# Reading a nanobody interface on a Pseudomonas CdiI protein

The target is a CdiI immunity protein domain-containing protein from Pseudomonas, possibly a single domain of it.

Target sequence: MMLKDPFLNVPFDPSLKWFIGVFDVYDREQDLGEELEKYNPNEHADREELIKNYALSLDYLSYRHKYALVEALKCCLSDKDYDFQSLFEIGEGEAASWPRSEWYNLEKPRDFLADVYQFARIIWMEDLQKASLEDPSTW

Starting nanobody, numbered sequentially rather than by an antibody scheme: QVQLVESGGALVQPGGSLRLSCAASGFIFRLYGMRWYRQAPGKEREWVAGMSPFGGETSYEDSVKGRFTISRDDARNTVYLQMNSLKPEDTAVYYCNVLRGKEYWGQGTQVTVSS

Backbone model:
């Protein structure tokens, strides 16, 4: 309930956008964009690197934020009709861009987020276990 | 090592304007949101403004909305706080802050609003 955004003084919104925000290289093309362009998100090994070293490199999130995100992702993955492709869509006129052409028509976007879920449970295991000992309604 | 250095604090009359700067180093600046806090004499440090690392979202403490603007220059690794229509109640030491595993603080810069 009182869990706040790590940067803004508003309630935390556990949107799946937190996992992919790092890949939006608008206004960041020269450093982050060039670094990320080296990875093809449709290639299995590159996808793993993108997830482990970028999507889950959220060291400004507390263990409570991580738990909320993983629960939201779990709920979305259990919904067969959830549109994971929409997470990667950039609206007309929107100030956003991806590092490489493959992001604009990502192969199997549901599988991308499923992999995020699997790696998050491993990499954040201690944080998630700490959160599981608490009652989220008290947050 | 993370370092944050604030500057731009000054004595100014009510209704005046100031722009504070915070130069950052020791981390990949553009991947992190930045926050401004202030501490008035005899009071606890309070959050003033924040900026998300993604999407450029900002938010402000109610008493400064419409008067203060947070912004950043990623090429210079610098976050700014533009302060307009300053009031005596804005008198404080202003700090920038980044959350990167833990909180890091600058040394602060003094803003004094007085006739």
């Amino acid at each position: 309930m009182m869990l706040k955004d790590p940067f803004l003084n508003v309630p935390f919104d556990p949107s799946l956008k937190w996992f992919i925000g790092v890949f939006d290289v608008y206004d960041r093309e020269q450093d982050l964009g060039e670094e990320l362009e080296k990875y093809n998100p449709n290639e299995h090994a590159d996808r793993e690197e993108l997830i482990k070293n970028y999507a889950l490199s959220l060291d400004y999130l507390s263990y409570r934020h991580k738990y909320a995100l993983v629960e939201a992702l779990k709920c979305c993955l259990s919904d067969k009709d959830y549109d994971f492709q929409s997470l990667f869509e950039i609206g007309e006129g929107e100030a956003a861009s991806w590092p490489r052409s493959e992001w604009y028509n990502l192969e199997k976007p549901r599988d991308f987020l499923a992999d995020v879920y699997q790696f998050a449970r491993i990499i954040w295991m201690e944080d998630l276990q700490k959160a599981s000992l608490e009652d989220p309604s008290t947050w | 090592q993370v370092q944050l250095v604030e500057s731009g604090g000054a004595l100014v009359q009510p209704g005046g304007s100031l722009r504070l700067s915070c130069a950052a180093s020791g981390f990949i600046f553009r991947l992190y949101g930045m926050r401004w806090y202030r501490q008035a004499p005899g009071k606890e440090r309070e959050w003033v403004a924040g900026m998300s690392p993604f999407g450029g979202e900002t938010s402000y403490e109610d008493s400064v909305k419409g008067r203060f603007t947070i912004s950043r220059d990623d090429a210079r690794n610098t976050v700014y706080l533009q302060m307009n229509s300053l009031k005596p109640e804005d008198t404080a030491v202003y700090y920038c802050n980044v959350l990167r595993g833990k909180e890091y603080w600058g040394q602060g810069t003094q803003v004094t609003v007085s006739s």

Every structure here, and the effect of every sequence change, is computed rather than measured.

## The CDR loops and the target residues they face

The first mutant carries L31I, G55R and L99V. In the starting binder, Leu31 of CDR1 rests on target Leu32, Gly55 of CDR2 has no consistent partner, and Leu99 of CDR3 lies against target Pro6 and Tyr60. Applied to this binder, the swaps are predicted to be detrimental to binding. No reliable binding arrangement emerges, so no single swap can be blamed, and the starting design remains the current lead.

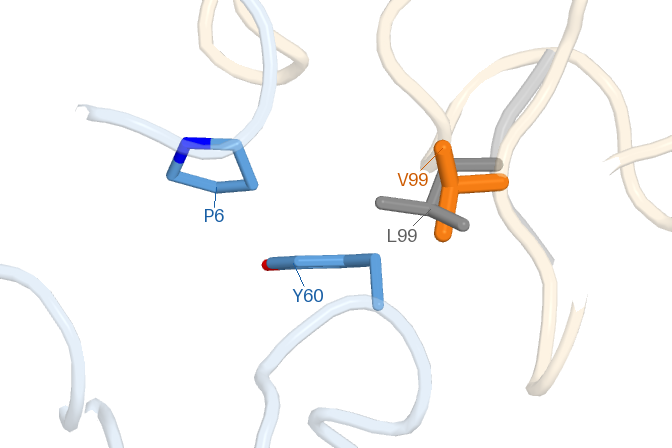
L99V beside target Pro6 and Tyr60, with the old side chain in gray, the new one in orange and target residues in blue. Each close-up shows one of several predicted models, with close polar atoms joined by dashes; some don't hold up in repeat predictions, and the text doesn't count them.

Next come Y32F, S52H and T58S. Binder Tyr32 hydrogen-bonds to target Asp59 and packs against it and Tyr60; binder Ser52 grazes target Phe7 and Leu8, and binder Thr58 grazes Leu8. Compared with the current lead, this mutant is predicted to bind worse and is dropped. Its placement is uncertain. Phenylalanine lacks tyrosine's hydrogen-bonding hydroxyl, and histidine needs more room than serine, so either might contribute.

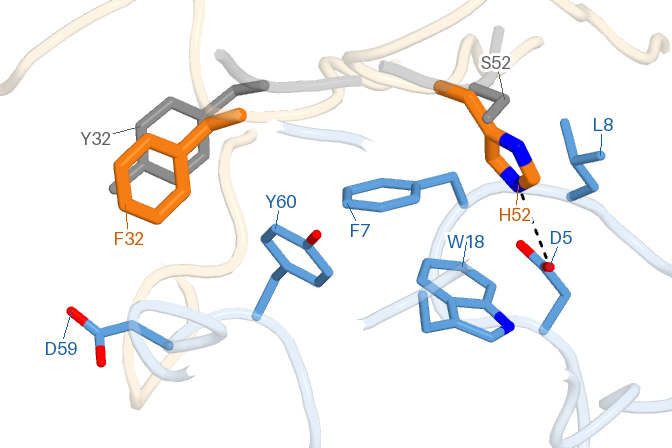
S52H and Y32F, with target Asp5, Phe7, Leu8, Trp18, Asp59 and Tyr60.

P53I, G55R and E57R all fall in CDR2. Binder Pro53 lies on target Phe7, its backbone hydrogen-bonded to target Arg28; binder Gly55 is unpartnered, and binder Glu57 only brushes target Leu8. With these swaps adopted, the target is expected to be held far more tightly, and the mutant becomes the current lead.

Ile53 now reaches target Phe7, Trp18 and Tyr60, an aromatic cluster that plausibly suits a branched hydrocarbon. Arg55 forms a salt bridge with target Asp24, and both packs against and hydrogen-bonds to target Tyr26 and Ala95, bonding through their backbones. Binder Arg57 and Ser52 settle on target Leu8, while binder Phe54 trades target Gly21 for Lys17. This mutant alone cannot apportion the credit.

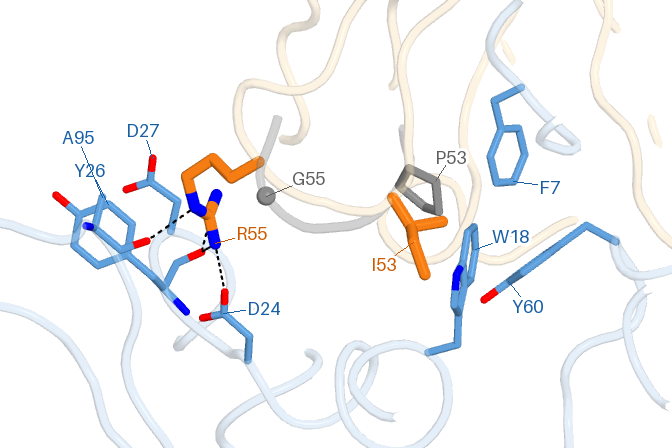
P53I and G55R, with target Phe7, Trp18, Asp24, Tyr26, Asp27, Tyr60 and Ala95.

R55G takes back one of those swaps, removing the arginine that engages target Asp24, Tyr26 and Ala95. The prediction: a far worse binder. Glycine again finds no lasting partner. Because nothing else changes, Arg55 stands out as a major contributor, probably through its long reach and hydrogen-bonding tip, and it stays.

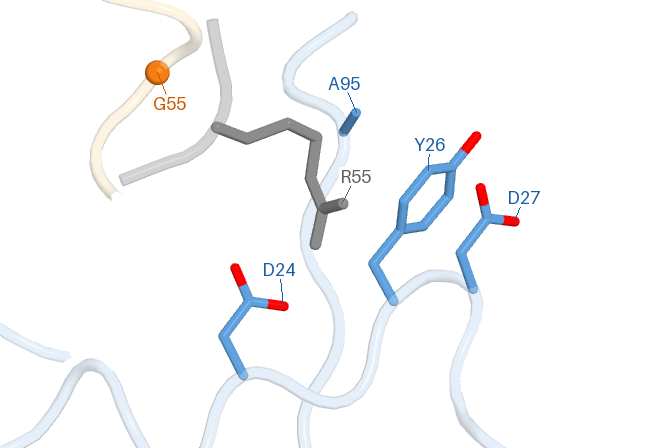
R55G, with target Asp24, Tyr26, Asp27 and Ala95.

In CDR3, R100K replaces an arginine that only skims target Asp59. The swap strengthens predicted binding and joins the current lead. Lys100 forms a salt bridge with that aspartate. Both side chains are positive, so the gain probably comes from geometry, with lysine placing its charge better.

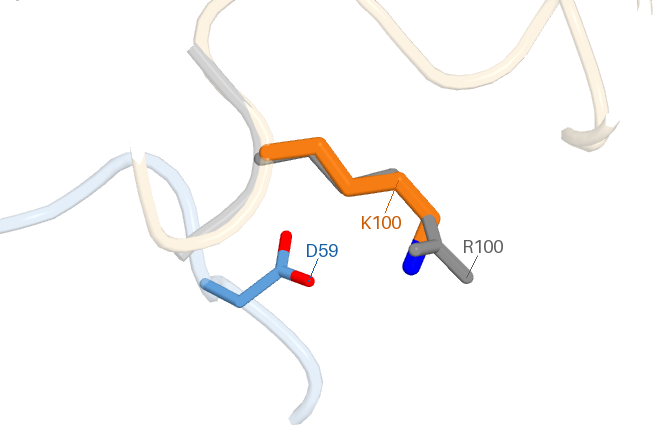
R100K beside target Asp59.

## Around target Phe7, Trp18 and Tyr26

S52N, I53L and G101R arrive together. Binder Ser52 rests on target Leu8, binder Ile53 meets the aromatic cluster, and binder Gly101 hydrogen-bonds backbone to backbone with target Asp59. In this binder, the combination is predicted to be detrimental and is not kept.

Asn52 touches target Phe7 and Leu8, but Leu53 retains only Trp18, and Arg101 leans on Asp59 without the backbone bond. Elsewhere, binder Leu99 gains contact with target Pro6, and the binder's framework Trp47 loses a hydrogen bond to the backbone of target Phe7. Poorer packing by the differently branched leucine is one plausible cause.

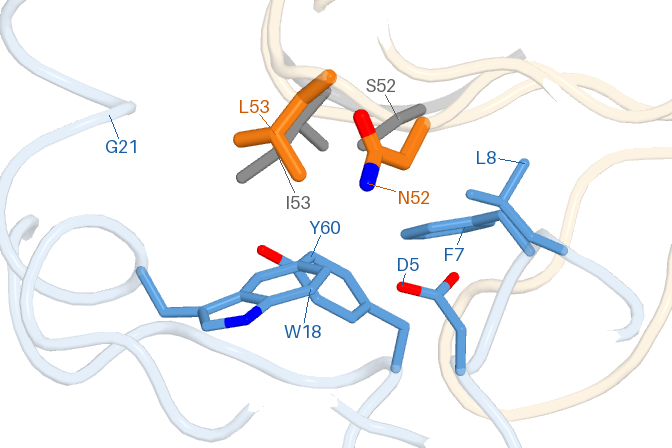
I53L and S52N, with target Asp5, Phe7, Leu8, Trp18, Gly21 and Tyr60.

G33T alters a CDR1 glycine that lightly touches target Phe7. Set against the current lead, the mutant is predicted to fare far worse, so Gly33 stays. No dependable complex is modelled. Glycine has only a hydrogen for a side chain, and threonine may crowd the interface or distort the loop.

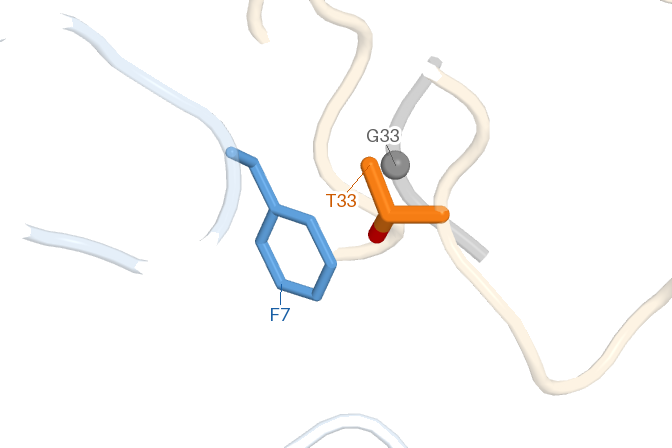
G33T beside target Phe7.

R55L returns to CDR2. In the current lead, Arg55 keeps its packing and hydrogen bonds with target Tyr26 and Ala95, though it shows no Asp24 salt bridge and sits near the target's positive Arg28. Should leucine be adopted, the target is expected to be held more weakly, so arginine remains. Leu55 keeps only the packing against Ala95, and binder Trp47 loses its hydrogen bond. A hydrocarbon can apparently replace some of arginine's packing, but it cannot donate hydrogen bonds.

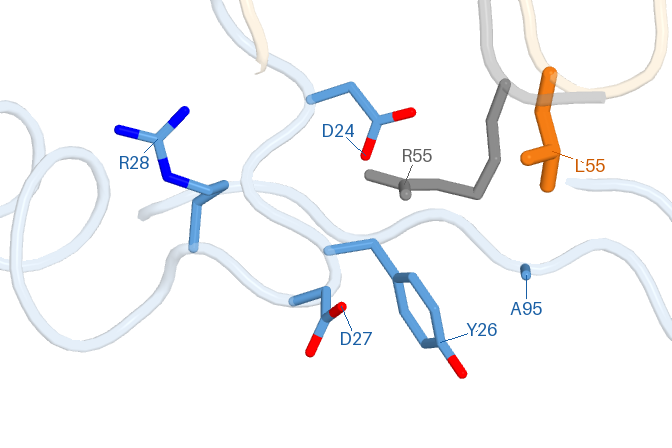
R55L, with target Asp24, Tyr26, Asp27, Arg28 and Ala95.

The next mutant combines Y32A, I53L and R57K. Binder Tyr32 engages target Asp59 and Tyr60, binder Ile53 sits in the aromatic cluster, and binder Arg57 now just brushes target Leu8. The computed verdict: a far worse binder, which is discarded. It has no trustworthy pose to inspect. Losing the tyrosine ring and reshaping position 53 could both loosen the hold on target Tyr60, but the effects cannot be separated.

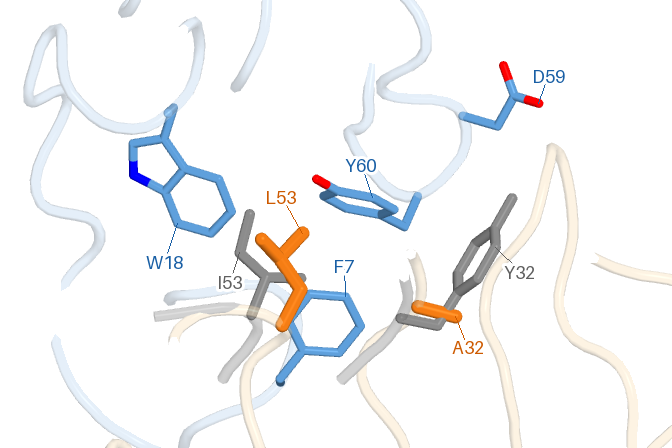
I53L and Y32A, with target Phe7, Trp18, Asp59 and Tyr60.

## The target's N-terminal loop and Asp59

R57E restores the starting glutamate, reversing the charge of a binder residue that grazes target Leu8. The swap leaves predicted binding essentially unchanged, and the current lead keeps Arg57. Glu57 gains a salt bridge with target Lys17, while binder Trp47 loses its hydrogen bond. These changes may offset each other, or both may be minor. Either way, E57R probably contributes little to the earlier gain.

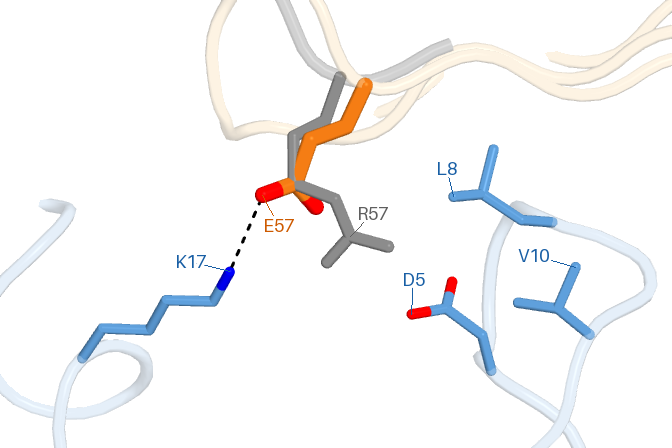
R57E, with target Asp5, Leu8, Val10 and Lys17.

G50H, I53A and G101L span CDR2 and CDR3. Binder Gly50 lightly touches target Phe7 and Leu8, binder Ile53 contacts the aromatic cluster, and binder Gly101 bonds to the backbone of target Asp59. Applied together, they are predicted to be highly detrimental and are left behind. The binder finds no convincing placement. Histidine may be too bulky at 50 and alanine too small at 53, though neither idea is tested alone.

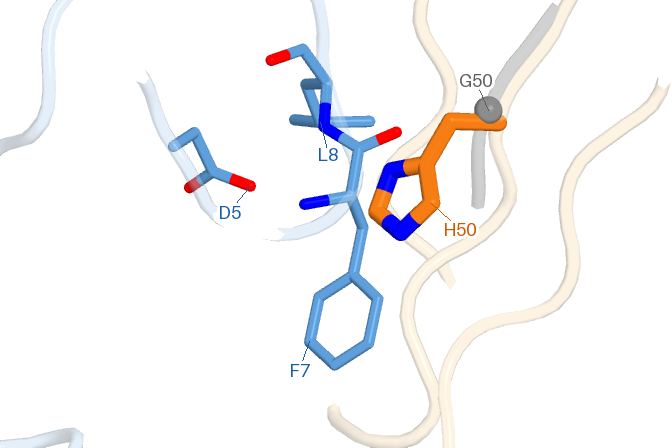
G50H laid onto the earlier design's pose, with target Asp5, Phe7 and Leu8.

G101E changes only the binder glycine whose backbone pairs with target Asp59. Relative to the current lead, predicted binding is about equivalent, and the swap is not carried forward. The backbone bond disappears, and Glu101 brings negative charge near the aspartate. Binder Leu99 gains target Pro6, while binder Trp47 loses its hydrogen bond. These contacts do not readily explain the tolerance.

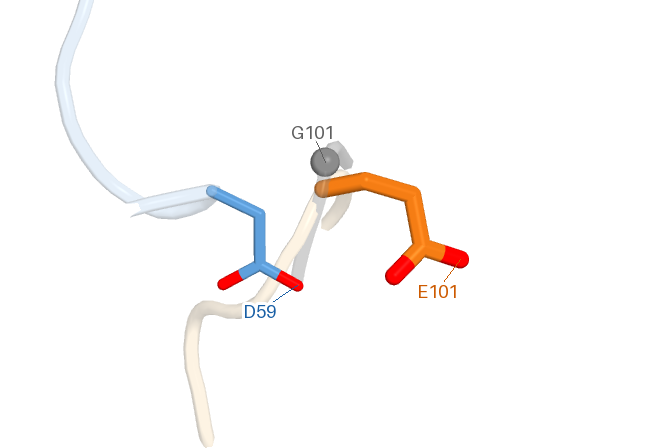
G101E beside target Asp59.

G33Q puts a longer, flexible side chain where binder Gly33 skims target Phe7. Were it adopted, the target is predicted to be held far more weakly, so glycine is retained. No well-defined complex emerges. Threonine and glutamine differ in shape yet share an outcome, suggesting that this position has little spare room or needs glycine's backbone freedom.

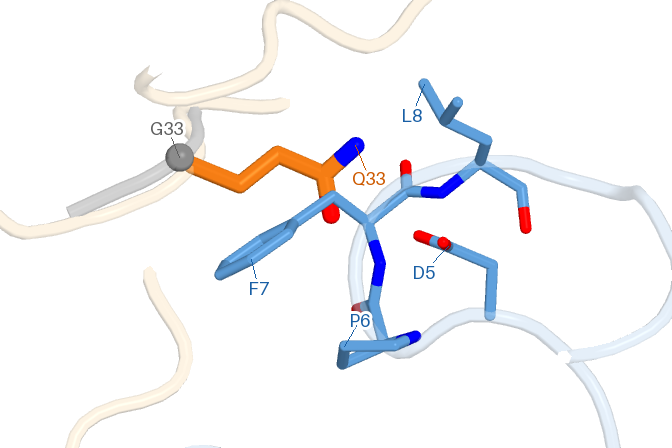
G33Q laid onto the earlier design's pose, with target Asp5, Pro6, Phe7 and Leu8.

M51L exchanges hydrophobic residues in CDR2, where Met51 makes only glancing contact with target Phe7 and Leu8. The prediction: no appreciable change in binding, and Met51 stays. Leu51 is just as peripheral, which probably explains the tolerance. Binder Trp47 again loses its hydrogen bond at no evident cost, so that bond looks dispensable.

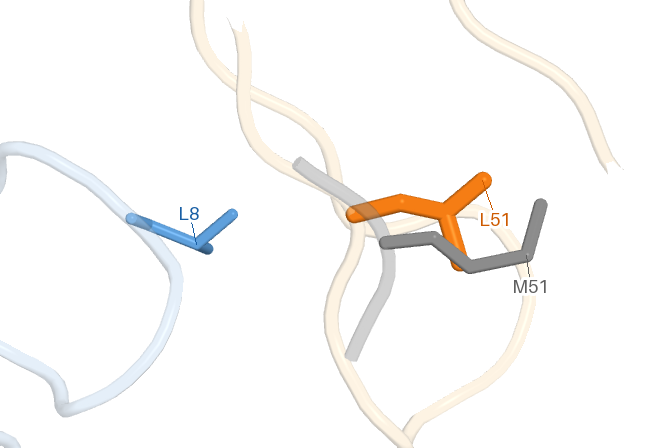
M51L beside target Leu8.

## CDR2 and CDR3 around the aromatic cluster

G50W, R55M and L99F introduce hydrophobic side chains. Binder Gly50 lies near target Phe7 and Leu8, binder Arg55 holds target Tyr26 and Ala95, and binder Leu99 rests on target Tyr60. The combination greatly weakens predicted binding and is set aside. Its pose is too uncertain to read. Methionine cannot reproduce arginine's hydrogen bonds, and tryptophan may overfill position 50, but each swap's share is unknown.

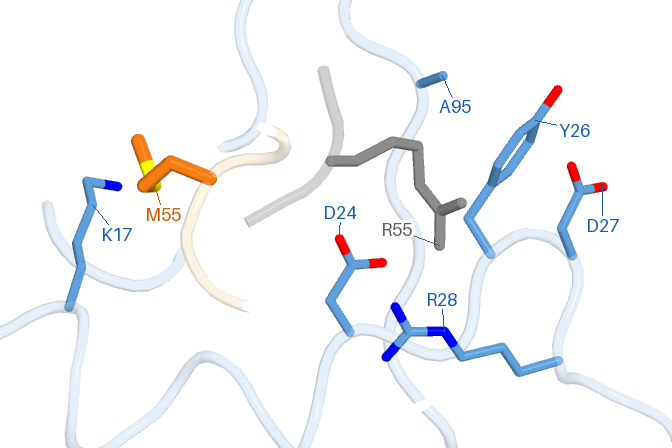
R55M laid onto the earlier design's pose, with target Lys17, Asp24, Tyr26, Asp27, Arg28 and Ala95.

Another mutant carries I53P, R57A and L99V. Binder Ile53 touches target Phe7, Trp18 and Tyr60, binder Arg57 grazes target Leu8, and binder Leu99 shares Tyr60. In this binder, the swaps are predicted to be strongly detrimental, and none is kept.

Ala57 and Val99 preserve their predecessors' contacts. Pro53 regains its backbone bond to target Arg28 but gives up Trp18 and Tyr60. Binder Phe54 shifts from target Lys17 back to Gly21, binder Arg55 loses its bond to target Tyr26, and binder Trp47 loses its own. Proline may be reshaping CDR2, although L99V, also present in the first mutant, cannot be cleared.

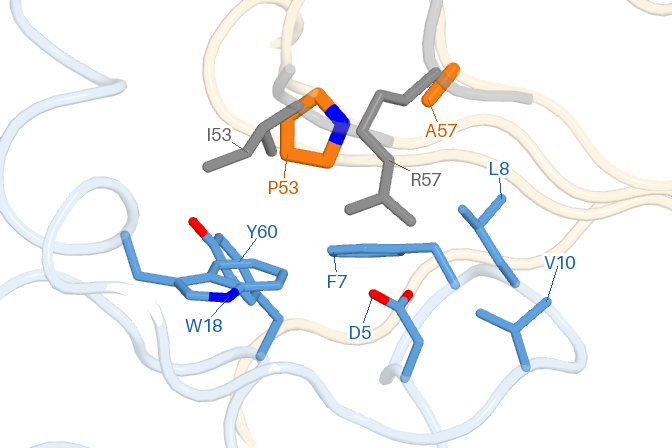
I53P and R57A, with target Asp5, Phe7, Leu8, Val10, Trp18 and Tyr60.

S52G, F54W and G101A follow. Binder Ser52 contacts target Leu8, binder Phe54 lies against target Lys17 and Trp18, and binder Gly101 pairs with target Asp59. Against the current lead, the mutant is computed to bind worse and is dropped.

Trp54 keeps the same partners, but Gly52 and Ala101 make only faint contact. Binder Ile53 loses target Tyr60, and binder Trp47 loses both its hydrogen bond and its packing with target Leu8. Binder Arg57 gains a salt bridge to target Asp5, and binder Leu99 reaches target Pro6. Looser packing around CDR2 may outweigh those additions.

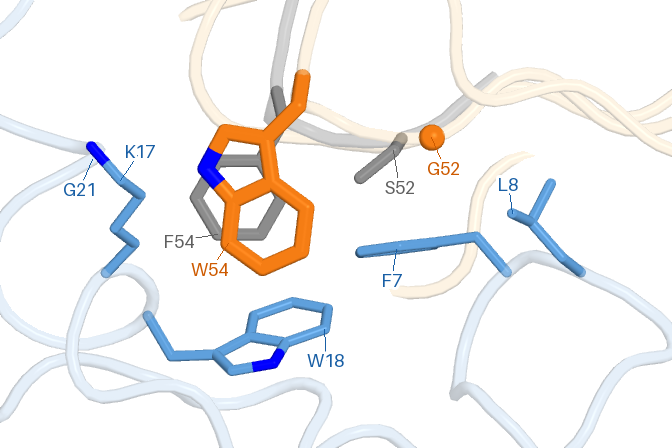
F54W and S52G, with target Phe7, Leu8, Lys17, Trp18 and Gly21.

G101D places aspartate where binder Gly101 bonds to the backbone of target Asp59. Should it be adopted, the target is expected to be held about equally tightly, so the current lead stands. Like glutamate, Asp101 loses that bond and sits near a like charge. Binder Leu99 gains target Pro6, while binder Trp47 loses its hydrogen bond and its packing with target Leu8. The contacts again leave the neutral result unexplained.

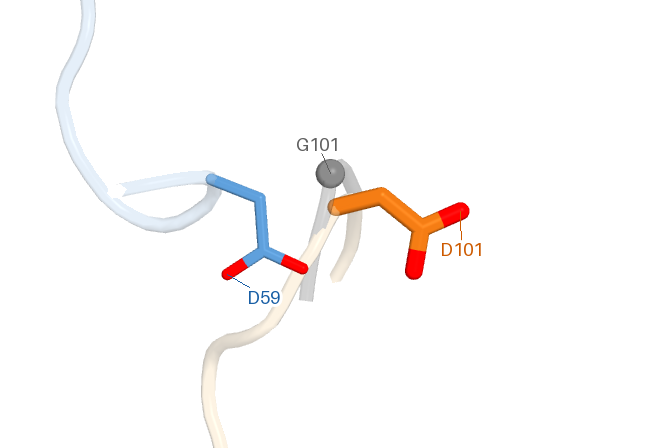
G101D beside target Asp59.

## The interface as a whole

The best design overall carries P53I, G55R, E57R and R100K. It is predicted to bind far better than the start, with a confidently modelled interface.

Final sequence: QVQLVESGGALVQPGGSLRLSCAASGFIFRLYGMRWYRQAPGKEREWVAGMSIFRGRTSYEDSVKGRFTISRDDARNTVYLQMNSLKPEDTAVYYCNVLKGKEYWGQGTQVTVSS

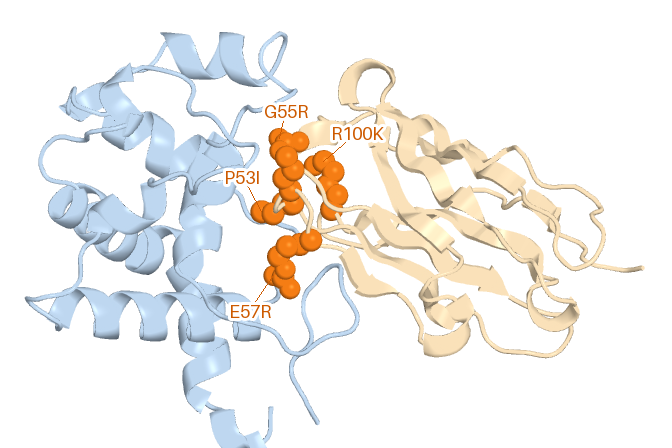
The whole final complex, with the target in pale blue, the binder in pale orange and side chains that differ from the start as orange spheres.

The predictions most clearly favor arginine at binder position 55, hydrogen-bonding to the backbone of target Tyr26 and Ala95; lysine at 100, pairing with target Asp59; and glycine at 33, close to target Phe7. Single swaps support each choice. They also favor isoleucine at 53 against target Phe7, Trp18 and Tyr60, tyrosine at 32 against target Asp59 and Tyr60, glycine at 50 and leucine at 99, although that evidence comes only from combined swaps.

Binder Arg30, Arg35, Trp47 and Ser59 add modelled contacts with target Arg28, Asp31 and the loop from Pro6 to Asn9, but are never varied. There is some freedom elsewhere in the binder, with leucine tolerated at 51, glutamate at 57 and either acidic residue at 101.

The predictions argue against adding bulk at binder position 33, and probably 50, against removing the hydrogen-bonding side chain at 55, and, more tentatively, against thinning the packing on the target's aromatic cluster.